# Covering the Sheet Face of a YopX-Domain Protein: Mutations in an Fv

The surface this antibody Fv covers is a broad patch of β-strands with loops at its rim. VH sits over S9, I28 and M44 and reaches a loop running from I111 to N118. VL covers P23 to H26, Y67, Y75 and the stretch from E95 to H97. Between them lies E47, an acidic residue that both chains approach. The patch is therefore mixed: greasy spots such as I28, M44 and I116 sit among polar and charged neighbors.

The target is a YopX protein domain-containing protein from Flavobacteriales. Every structure and outcome below is computed, not measured, and whether any of these designs really binds is unknown. Residues are numbered sequentially along each chain shown.

Target: MTVHDLVGSYSIEGSNQEESSLPTYHGILTLSVDENNRIIAQWMIGEHQQNGTGFYKDQILVINFNYEGEDHTIYKGVAVYRCLNKDVLDGFWSEKHGNPLYLGSEYCERIQHSKILN

Starting design: VH: QVQLVQSGAEVKKPGASVKVSCRASGYSIDDYGMSWVRQAPGQGLEWMGWIFPTLGYADYSQKLQGRVTMTTDTSTNTVYMELRTLQSDDTAVYYCAREMSLSADTTTDTAMDVWGQGTTVTVSS VL: DVVMTQSPLSLPVTLGQPASISCRSSQSVLFGPPHLMLNWFQQGPGQSPRRLIYKASNRSSGVPDRFSGSGSGTDFTLKISRVEAEDVGVYYCMQLLYLPYTFGGGTKVEIK

Here is the predicted structure of the unmutated complex.
């Protein structure tokens, strides 16, 4: 499996850096590859959008993300996914300003293009 | 400039289906998602689900799963919501509302920023 | 489902006086430390909802500066510094982090 096999969009079911993994948030992860075969990631979580860059090796996808908060503070974190296959990513994440005692989680399933035309 | 215009009011019998249209102008439905929200008479707002046309992706509230389908027609810049097996408690005003763009470089928060005018659906025997 | 509880349910106000509406969520709607995934909407009589505030404290374009939002985690407030006649209607909070998205029960603002 190569980095190009990961390209596409995935539905997300995840949890914050908290003791409980419930309730779970939902969103969309979109993966693409740049001209140098690096991963480019875009998340939409609860109407919030953020971006990241990363790499893939040996079934492990690592994505560094950052975003600017309303006060112009730069927030940074890392997401790490085990790529069970090209369609299923099982991961965790940590954000610098989150609770360091807990990991966030993200379980991702590739969105299959279905007929949604009228 | 950005506007959502919905189809007209509907009167239905229990067990029937209704299909409400939401035509966008001032932007392309391929660039943004769309949510549907309903409001029963004298009651609050209930989120029904969303559709992201470019992804071929729709998801619905668990309460409505199996009865609702959302579709698009890019040539007319229109989103549709169909609700099947109607019951009297489906009587409501149905709204479409724009979601956030999935583009890599959006600086504007569009989450539920523009709403359609609403479509009254009445289910009576 | 995340339950959004608004208070008061009915708010009679005098023109030119301040108004304050509370919204409480059953779960934190904080995504990452900085993002409070809560919007406020205004619905005038016979009208569709209009977004006033997004991410707890940001005014939407065209919303007068007499409207302000604040809060943290589970407790949120919408304030109108000086109520005007056109502010009559029902105000809803909405959380946008957990599916299904859920709204508060509404607060009806009336001029007395």

Each candidate is compared with the incumbent, the best design so far.

## Candidate 1: VH F52M

Would F52M in VH make the binder better?

Result: Probably not; it looks worse in the prediction, and the incumbent stays.

F52, in CDR-H2, lies against the target's I28 and M44. M52 keeps no steady contact with the target, and nearby I51 loses its hold on I116. A likely reason is that the flexible methionine replaces the broad aromatic ring less well on this greasy spot.

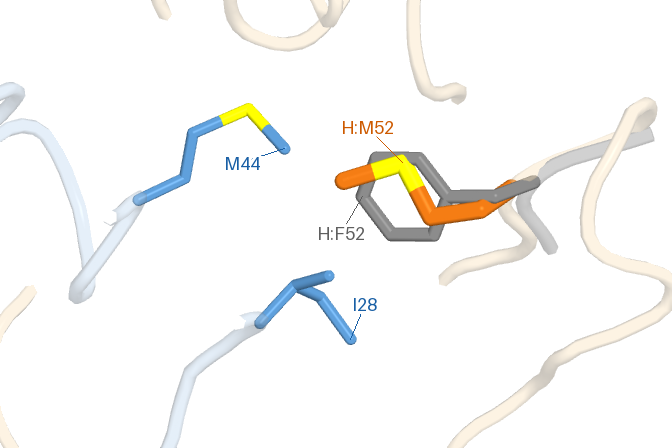
Close-up of VH F52M, with the old side chain in gray, the new one in orange and the target's I28 and M44 in blue. Here and below, any dashes link polar atoms that lie close in one sampled model; the text goes by what most predictions agree on, which may be fewer bonds.

## Candidate 2: VH A111D with VL N58K

So if I introduce A111D in VH and N58K in VL together, does binding go down?

Result: Yes, it is predicted to drop sharply. The incumbent stays.

A111, in CDR-H3, nestles against the target's E47, while N58, in CDR-L2, only grazes E70. The model finds no reliable placement for either new side chain. D111 would bring a negative charge towards the negative E47, which may contribute, but the pair is tested together and the blame can't be divided.

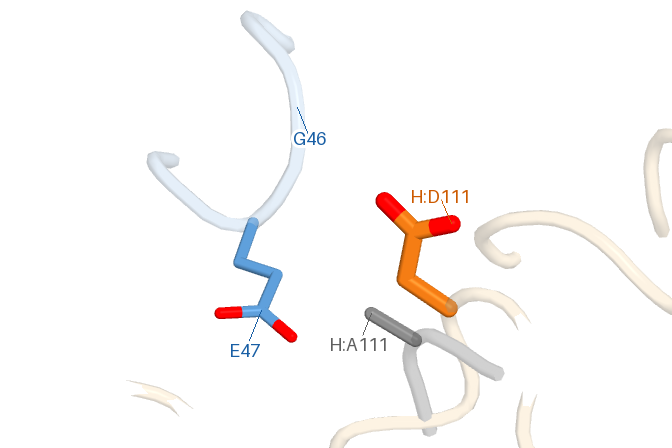
Close-up of VH A111D, with the target's G46 and E47.

## Candidate 3: VL N58Y

What consequence does N58Y in VL have for the binding of the binder to the target?

Result: None that the model sees; predicted binding is about unchanged, and the incumbent stays.

N58 has only a marginal touch on the target's E70, and Y58 rests firmly against it. Elsewhere, VH W50 and F52 let go of M44 while VH M100 picks it up. The new contact perhaps adds little because an aromatic ring offers no opposite charge to an acidic residue.

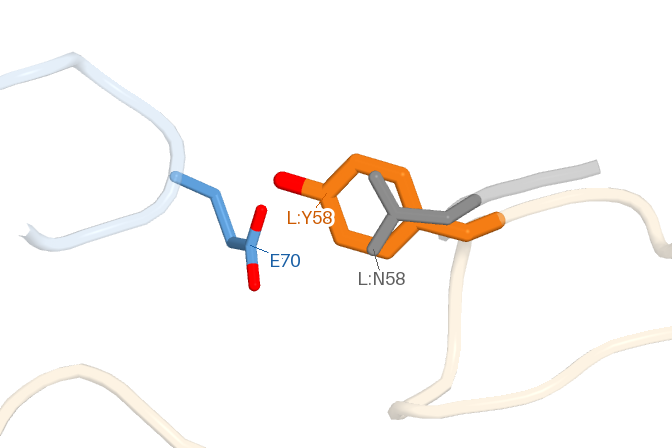
Close-up of VL N58Y, with the target's E70.

## Candidate 4: VH I51T

Would I51T in VH make the binder better?

Result: Probably not; it looks about unchanged by prediction. The incumbent stays.

I51, in CDR-H2, presses on the target's I116, a greasy pairing. The smaller, more polar T51 has no steady contact, and VH K19 also loses its hydrogen bond to N118. Since the prediction barely moves, this edge of the interface probably contributes little.

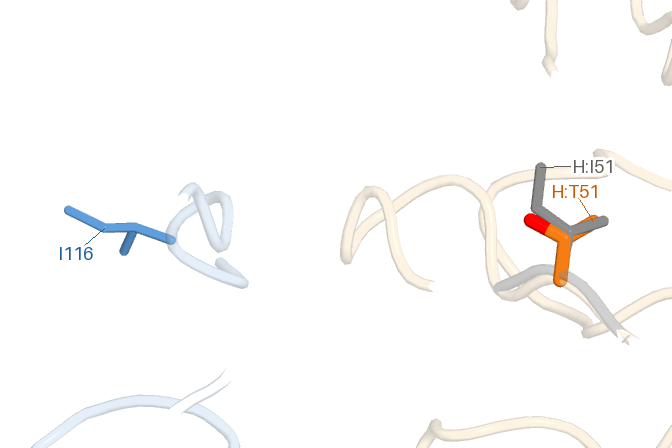
Close-up of VH I51T, with the target's I116.

## Candidate 5: VH M100G

So if I introduce M100G in VH, does binding go down?

Result: No, it is predicted to go up, and M100G joins the incumbent.

M100, in CDR-H3, leans on the target's E47 and Q49; G100 merely brushes M44 and Q49. Meanwhile VL K55 closes on E47, and VL N39 gains a hydrogen bond to it. An inference that fits is that a greasy methionine is a poor partner for E47, and a positively charged lysine a better one.

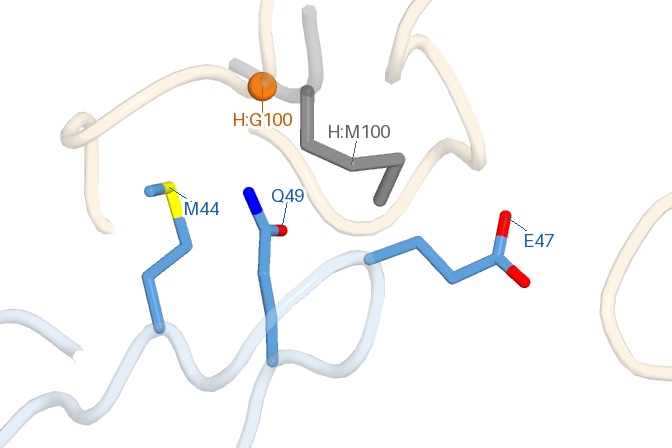
Close-up of VH M100G, with the target's M44, E47 and Q49.

## Candidate 6: VH Y57M with VL Y101S

What consequence do Y57M in VH and Y101S in VL, made together, have for the binding of the binder to the target?

Result: Binding becomes much weaker in the prediction. The incumbent stays.

Y57, in CDR-H2, covers the target's I28 and I111. Y101, in CDR-L3, has only a slight touch on G46 in this incumbent. Neither replacement is placed with confidence. Losing an aromatic ring over two isoleucines may matter, but this test alone cannot separate the mutations.

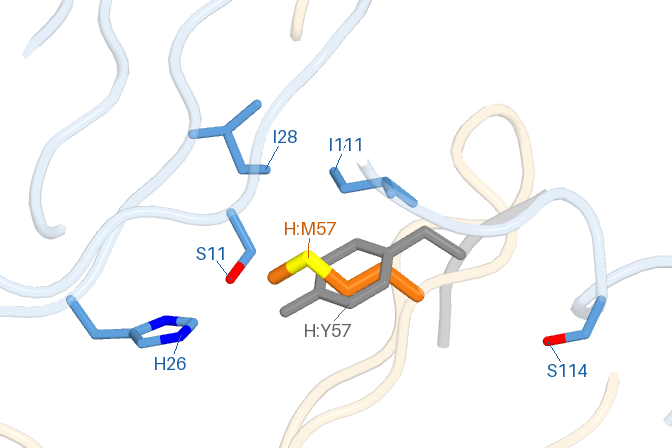
Close-up of VH Y57M, with the target's S11, H26, I28, I111 and S114.

## Candidate 7: VH L55Y

Would L55Y in VH make the binder better?

Result: Probably not; it looks worse to the model, and the incumbent stays.

L55, in CDR-H2, sits on the target's S9 and I28, and its backbone hydrogen-bonds to H113. Y55 still covers S9 and I28 but loses the H113 bond, and neighboring G56 gives up its bonds to S114. The lost link to this loop is the likeliest reason.

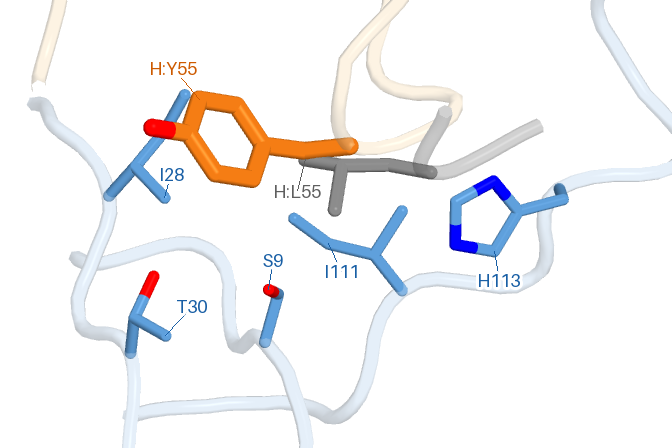
Close-up of VH L55Y, with the target's S9, I28, T30, I111 and H113.

## Candidate 8: VL M37Y

So if I introduce M37Y in VL, does binding go down?

Result: Yes, it drops in the prediction. The incumbent stays.

M37, in CDR-L1, packs against the target's E47 and H48. Y37 keeps that packing and adds a hydrogen bond to H48, so its own contacts do not explain the result. Farther off, VH L55 loses S9 and VH L102 loses its backbone bond to Q42, which may be part of the cost.

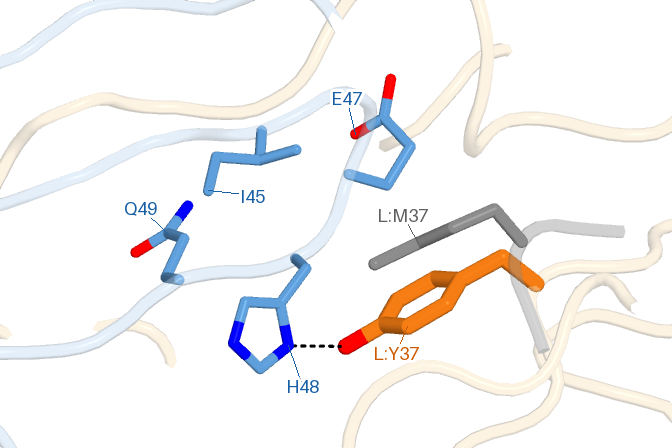
Close-up of VL M37Y, with the target's I45, E47, H48 and Q49.

## Candidate 9: VH A104G with VL P33A

What consequence do A104G in VH and P33A in VL, made together, have for the binding of the binder to the target?

Result: Binding becomes stronger, by prediction, and both mutations join the incumbent.

A104, in CDR-H3, just reaches the target's Q42; G104 forms a backbone hydrogen bond to N51. P33, in CDR-L1, packs on Y75, E95 and H97. A33 keeps Y75 and H97 and gains a backbone bond to E95. Both replacements plausibly help by opening backbone bonding, but the credit stays shared.

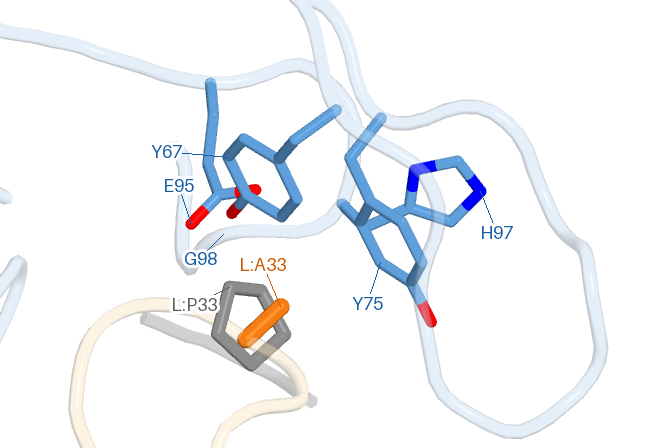
Close-up of VL P33A, with the target's Y67, Y75, E95, H97 and G98.

## Candidate 10: VH L55Y, on the updated incumbent

Would L55Y in VH make the binder better now that the incumbent has changed?

Result: Probably not; it looks far worse in the model. The incumbent stays.

L55 now touches the target's I111 as well as S9 and I28, and keeps its backbone bond to H113. Y55 holds all the packing and adds a hydrogen bond to T30, yet the H113 bond disappears again. That repeated loss is the likeliest reason.

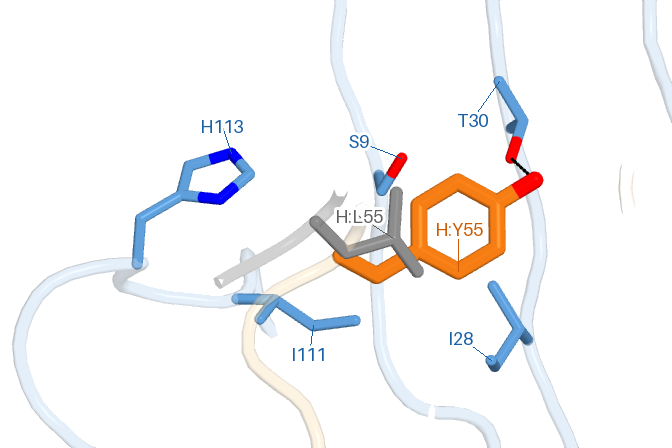
Close-up of VH L55Y on the updated incumbent, with the target's S9, I28, T30, I111 and H113.

## Candidate 11: VH L55E with VL L96V

So if I introduce L55E in VH and L96V in VL together, does binding go down?

Result: No, it is predicted to hold about steady. The incumbent stays.

E55 gives up S9 and I28 on the target but keeps I111 and hydrogen-bonds to H113. In CDR-L3, L96 only skims G46 and E47, whereas V96 packs on E47 and bonds to it backbone to backbone. Keeping a link to H113 may offset the lost greasy contact, though V96 could also be compensating.

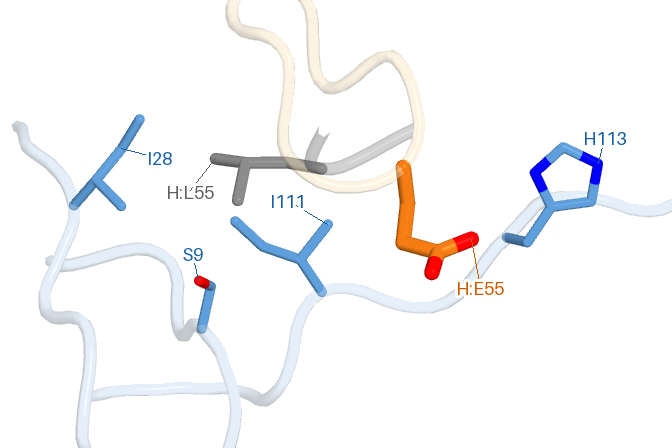
Close-up of VH L55E, with the target's S9, I28, I111 and H113.

## Candidate 12: VH L55T

What consequence does L55T in VH have for the binding of the binder to the target?

Result: Binding becomes much weaker in the prediction, and the incumbent stays.

T55 still meets the target's S9 and I111 but loses I28 and the backbone bond to H113. VH I51 also comes away from I116. The missing H113 link again fits the drop, and the smaller side chain covers less of the greasy surface.

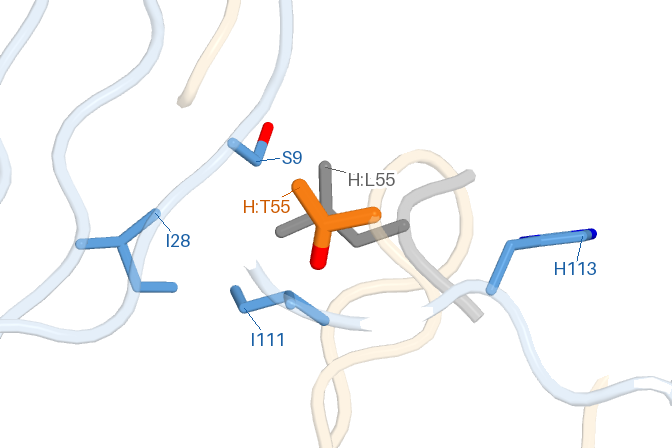
Close-up of VH L55T, with the target's S9, I28, I111 and H113.

## Candidate 13: VH S103V

Would S103V in VH make the binder better?

Result: Probably not; it looks worse by prediction. The incumbent stays.

S103, in CDR-H3, makes a backbone hydrogen bond to the target's Q42. V103 only skirts Q42 and Q49, and next door G104 loses its bond to N51. A greasy valine probably suits this polar stretch poorly.

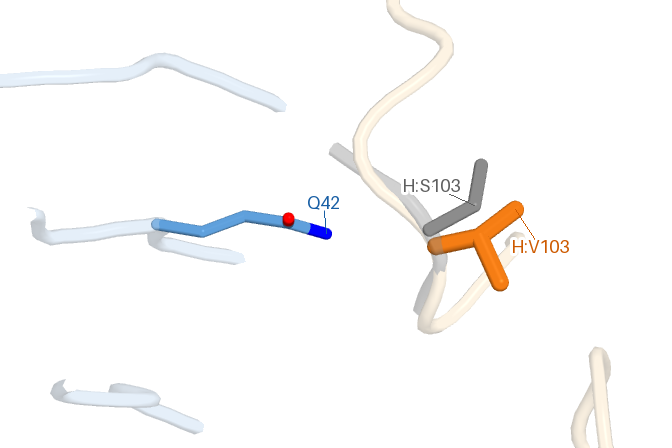
Close-up of VH S103V, with the target's Q42.

## Candidate 14: VL P34G

So if I introduce P34G in VL, does binding go down?

Result: No, it goes up in the prediction, and P34G joins the incumbent.

P34, in CDR-L1, packs on the target's Y67 and Y75. G34 gives up that packing for a backbone hydrogen bond to Y67, while VL K55 gains a bond to the backbone of E47. Glycine's freer backbone, compared with proline's rigid ring, is a plausible reason.

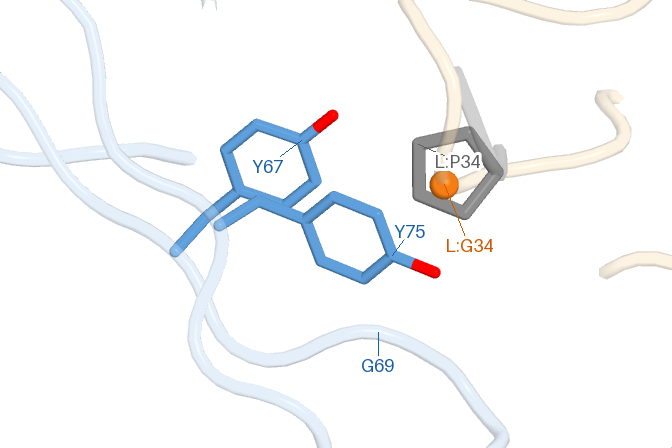
Close-up of VL P34G, with the target's Y67, G69 and Y75.

## Candidate 15: VL A33F

What consequence does A33F in VL have for the binding of the binder to the target?

Result: Binding becomes much weaker, according to the model. The incumbent stays.

A33 touches the target's Y75 and H97 and makes a backbone bond to E95. F33 keeps Y75 and H97, adds G98 and bonds through its backbone to Y67, but loses E95. The bulky ring probably disturbs a spot that a small residue suits.

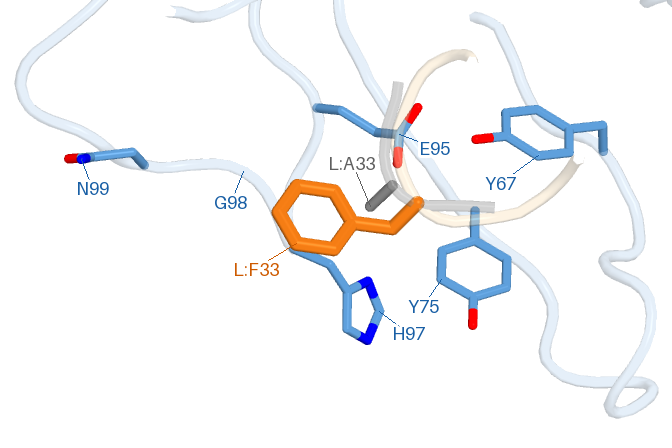
Close-up of VL A33F, with the target's Y67, Y75, E95, H97, G98 and N99.

## Candidate 16: VL Y101G

Would Y101G in VL make the binder better?

Result: Probably not; it looks about unchanged in the prediction, and the incumbent stays.

Y101 has just a faint contact with the target's G46, and G101 has no steady one. With so little to lose, a flat outcome is reasonable.

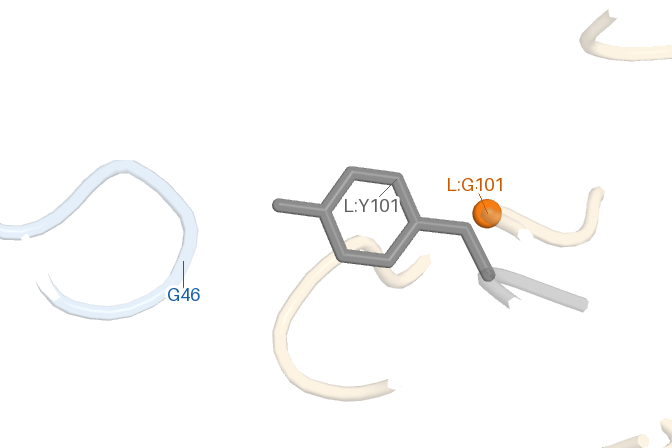
Close-up of VL Y101G, with the target's G46.

## Candidate 17: VH T54S with VL L99I

So if I introduce T54S in VH and L99I in VL together, does binding go down?

Result: No, it is predicted to hold about steady. The incumbent stays.

T54, in CDR-H2, has no steady target contact, and S54 scarcely reaches H113. In CDR-L3, L99 and I99 pack alike on H26. Both swaps exchange similar side chains, which fits the small effect.

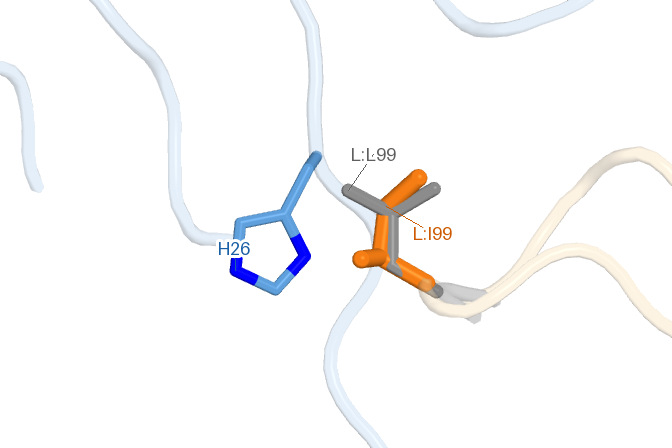
Close-up of VL L99I, with the target's H26.

## The best design

The final incumbent carries M100G and A104G in VH, and P33A and P34G in VL. Its predicted binding is far stronger than the starting design's.

Final design: VH: QVQLVQSGAEVKKPGASVKVSCRASGYSIDDYGMSWVRQAPGQGLEWMGWIFPTLGYADYSQKLQGRVTMTTDTSTNTVYMELRTLQSDDTAVYYCAREGSLSGDTTTDTAMDVWGQGTTVTVSS VL: DVVMTQSPLSLPVTLGQPASISCRSSQSVLFGAGHLMLNWFQQGPGQSPRRLIYKASNRSSGVPDRFSGSGSGTDFTLKISRVEAEDVGVYYCMQLLYLPYTFGGGTKVEIK

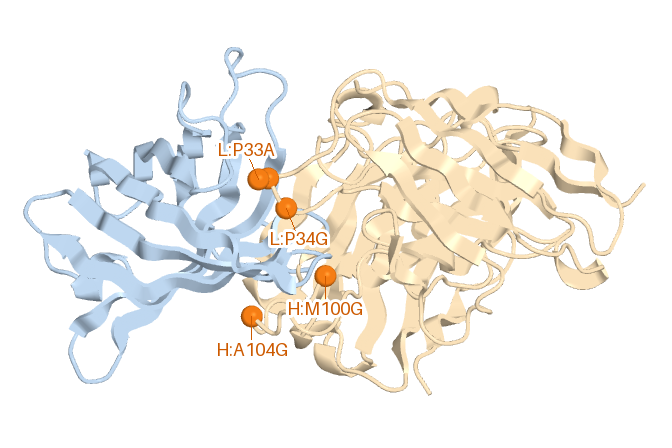
The whole final complex, with the target in pale blue, the binder in pale orange and the side chains that differ from the start as orange spheres.

## What this target wants from a binder

The predictions favor a greasy, well-filled CDR-H2. F52 should stay aromatic over I28 and M44. Y57 is probably worth keeping over I28 and I111: its loss is tested only alongside Y101S, but removing Y101 by itself later costs nothing visible. At VH 55, leucine is the safe choice. Tyrosine and threonine lose the H113 link and fall, while glutamate keeps one and holds level, with L96V alongside. I51 looks more tolerant.

In CDR-H3, the predictions favor glycine at 100 and a small polar residue at 103, near Q42. Glycine at 104 is promising but shares its credit with P33A.

In CDR-L1, small residues at 33 and 34 suit the surface near Y67, Y75 and E95, where backbone hydrogen bonds can form. M37 is better left alone than made tyrosine. Around E47, a lysine such as VL K55 is a natural partner.

What to avoid, on these predictions, is bulk at VL 33, valine at VH 103 and, more tentatively, an added negative charge at VH 111. A new contact is also no guarantee: Y37 and Y55 both gain hydrogen bonds in designs that are predicted to be worse.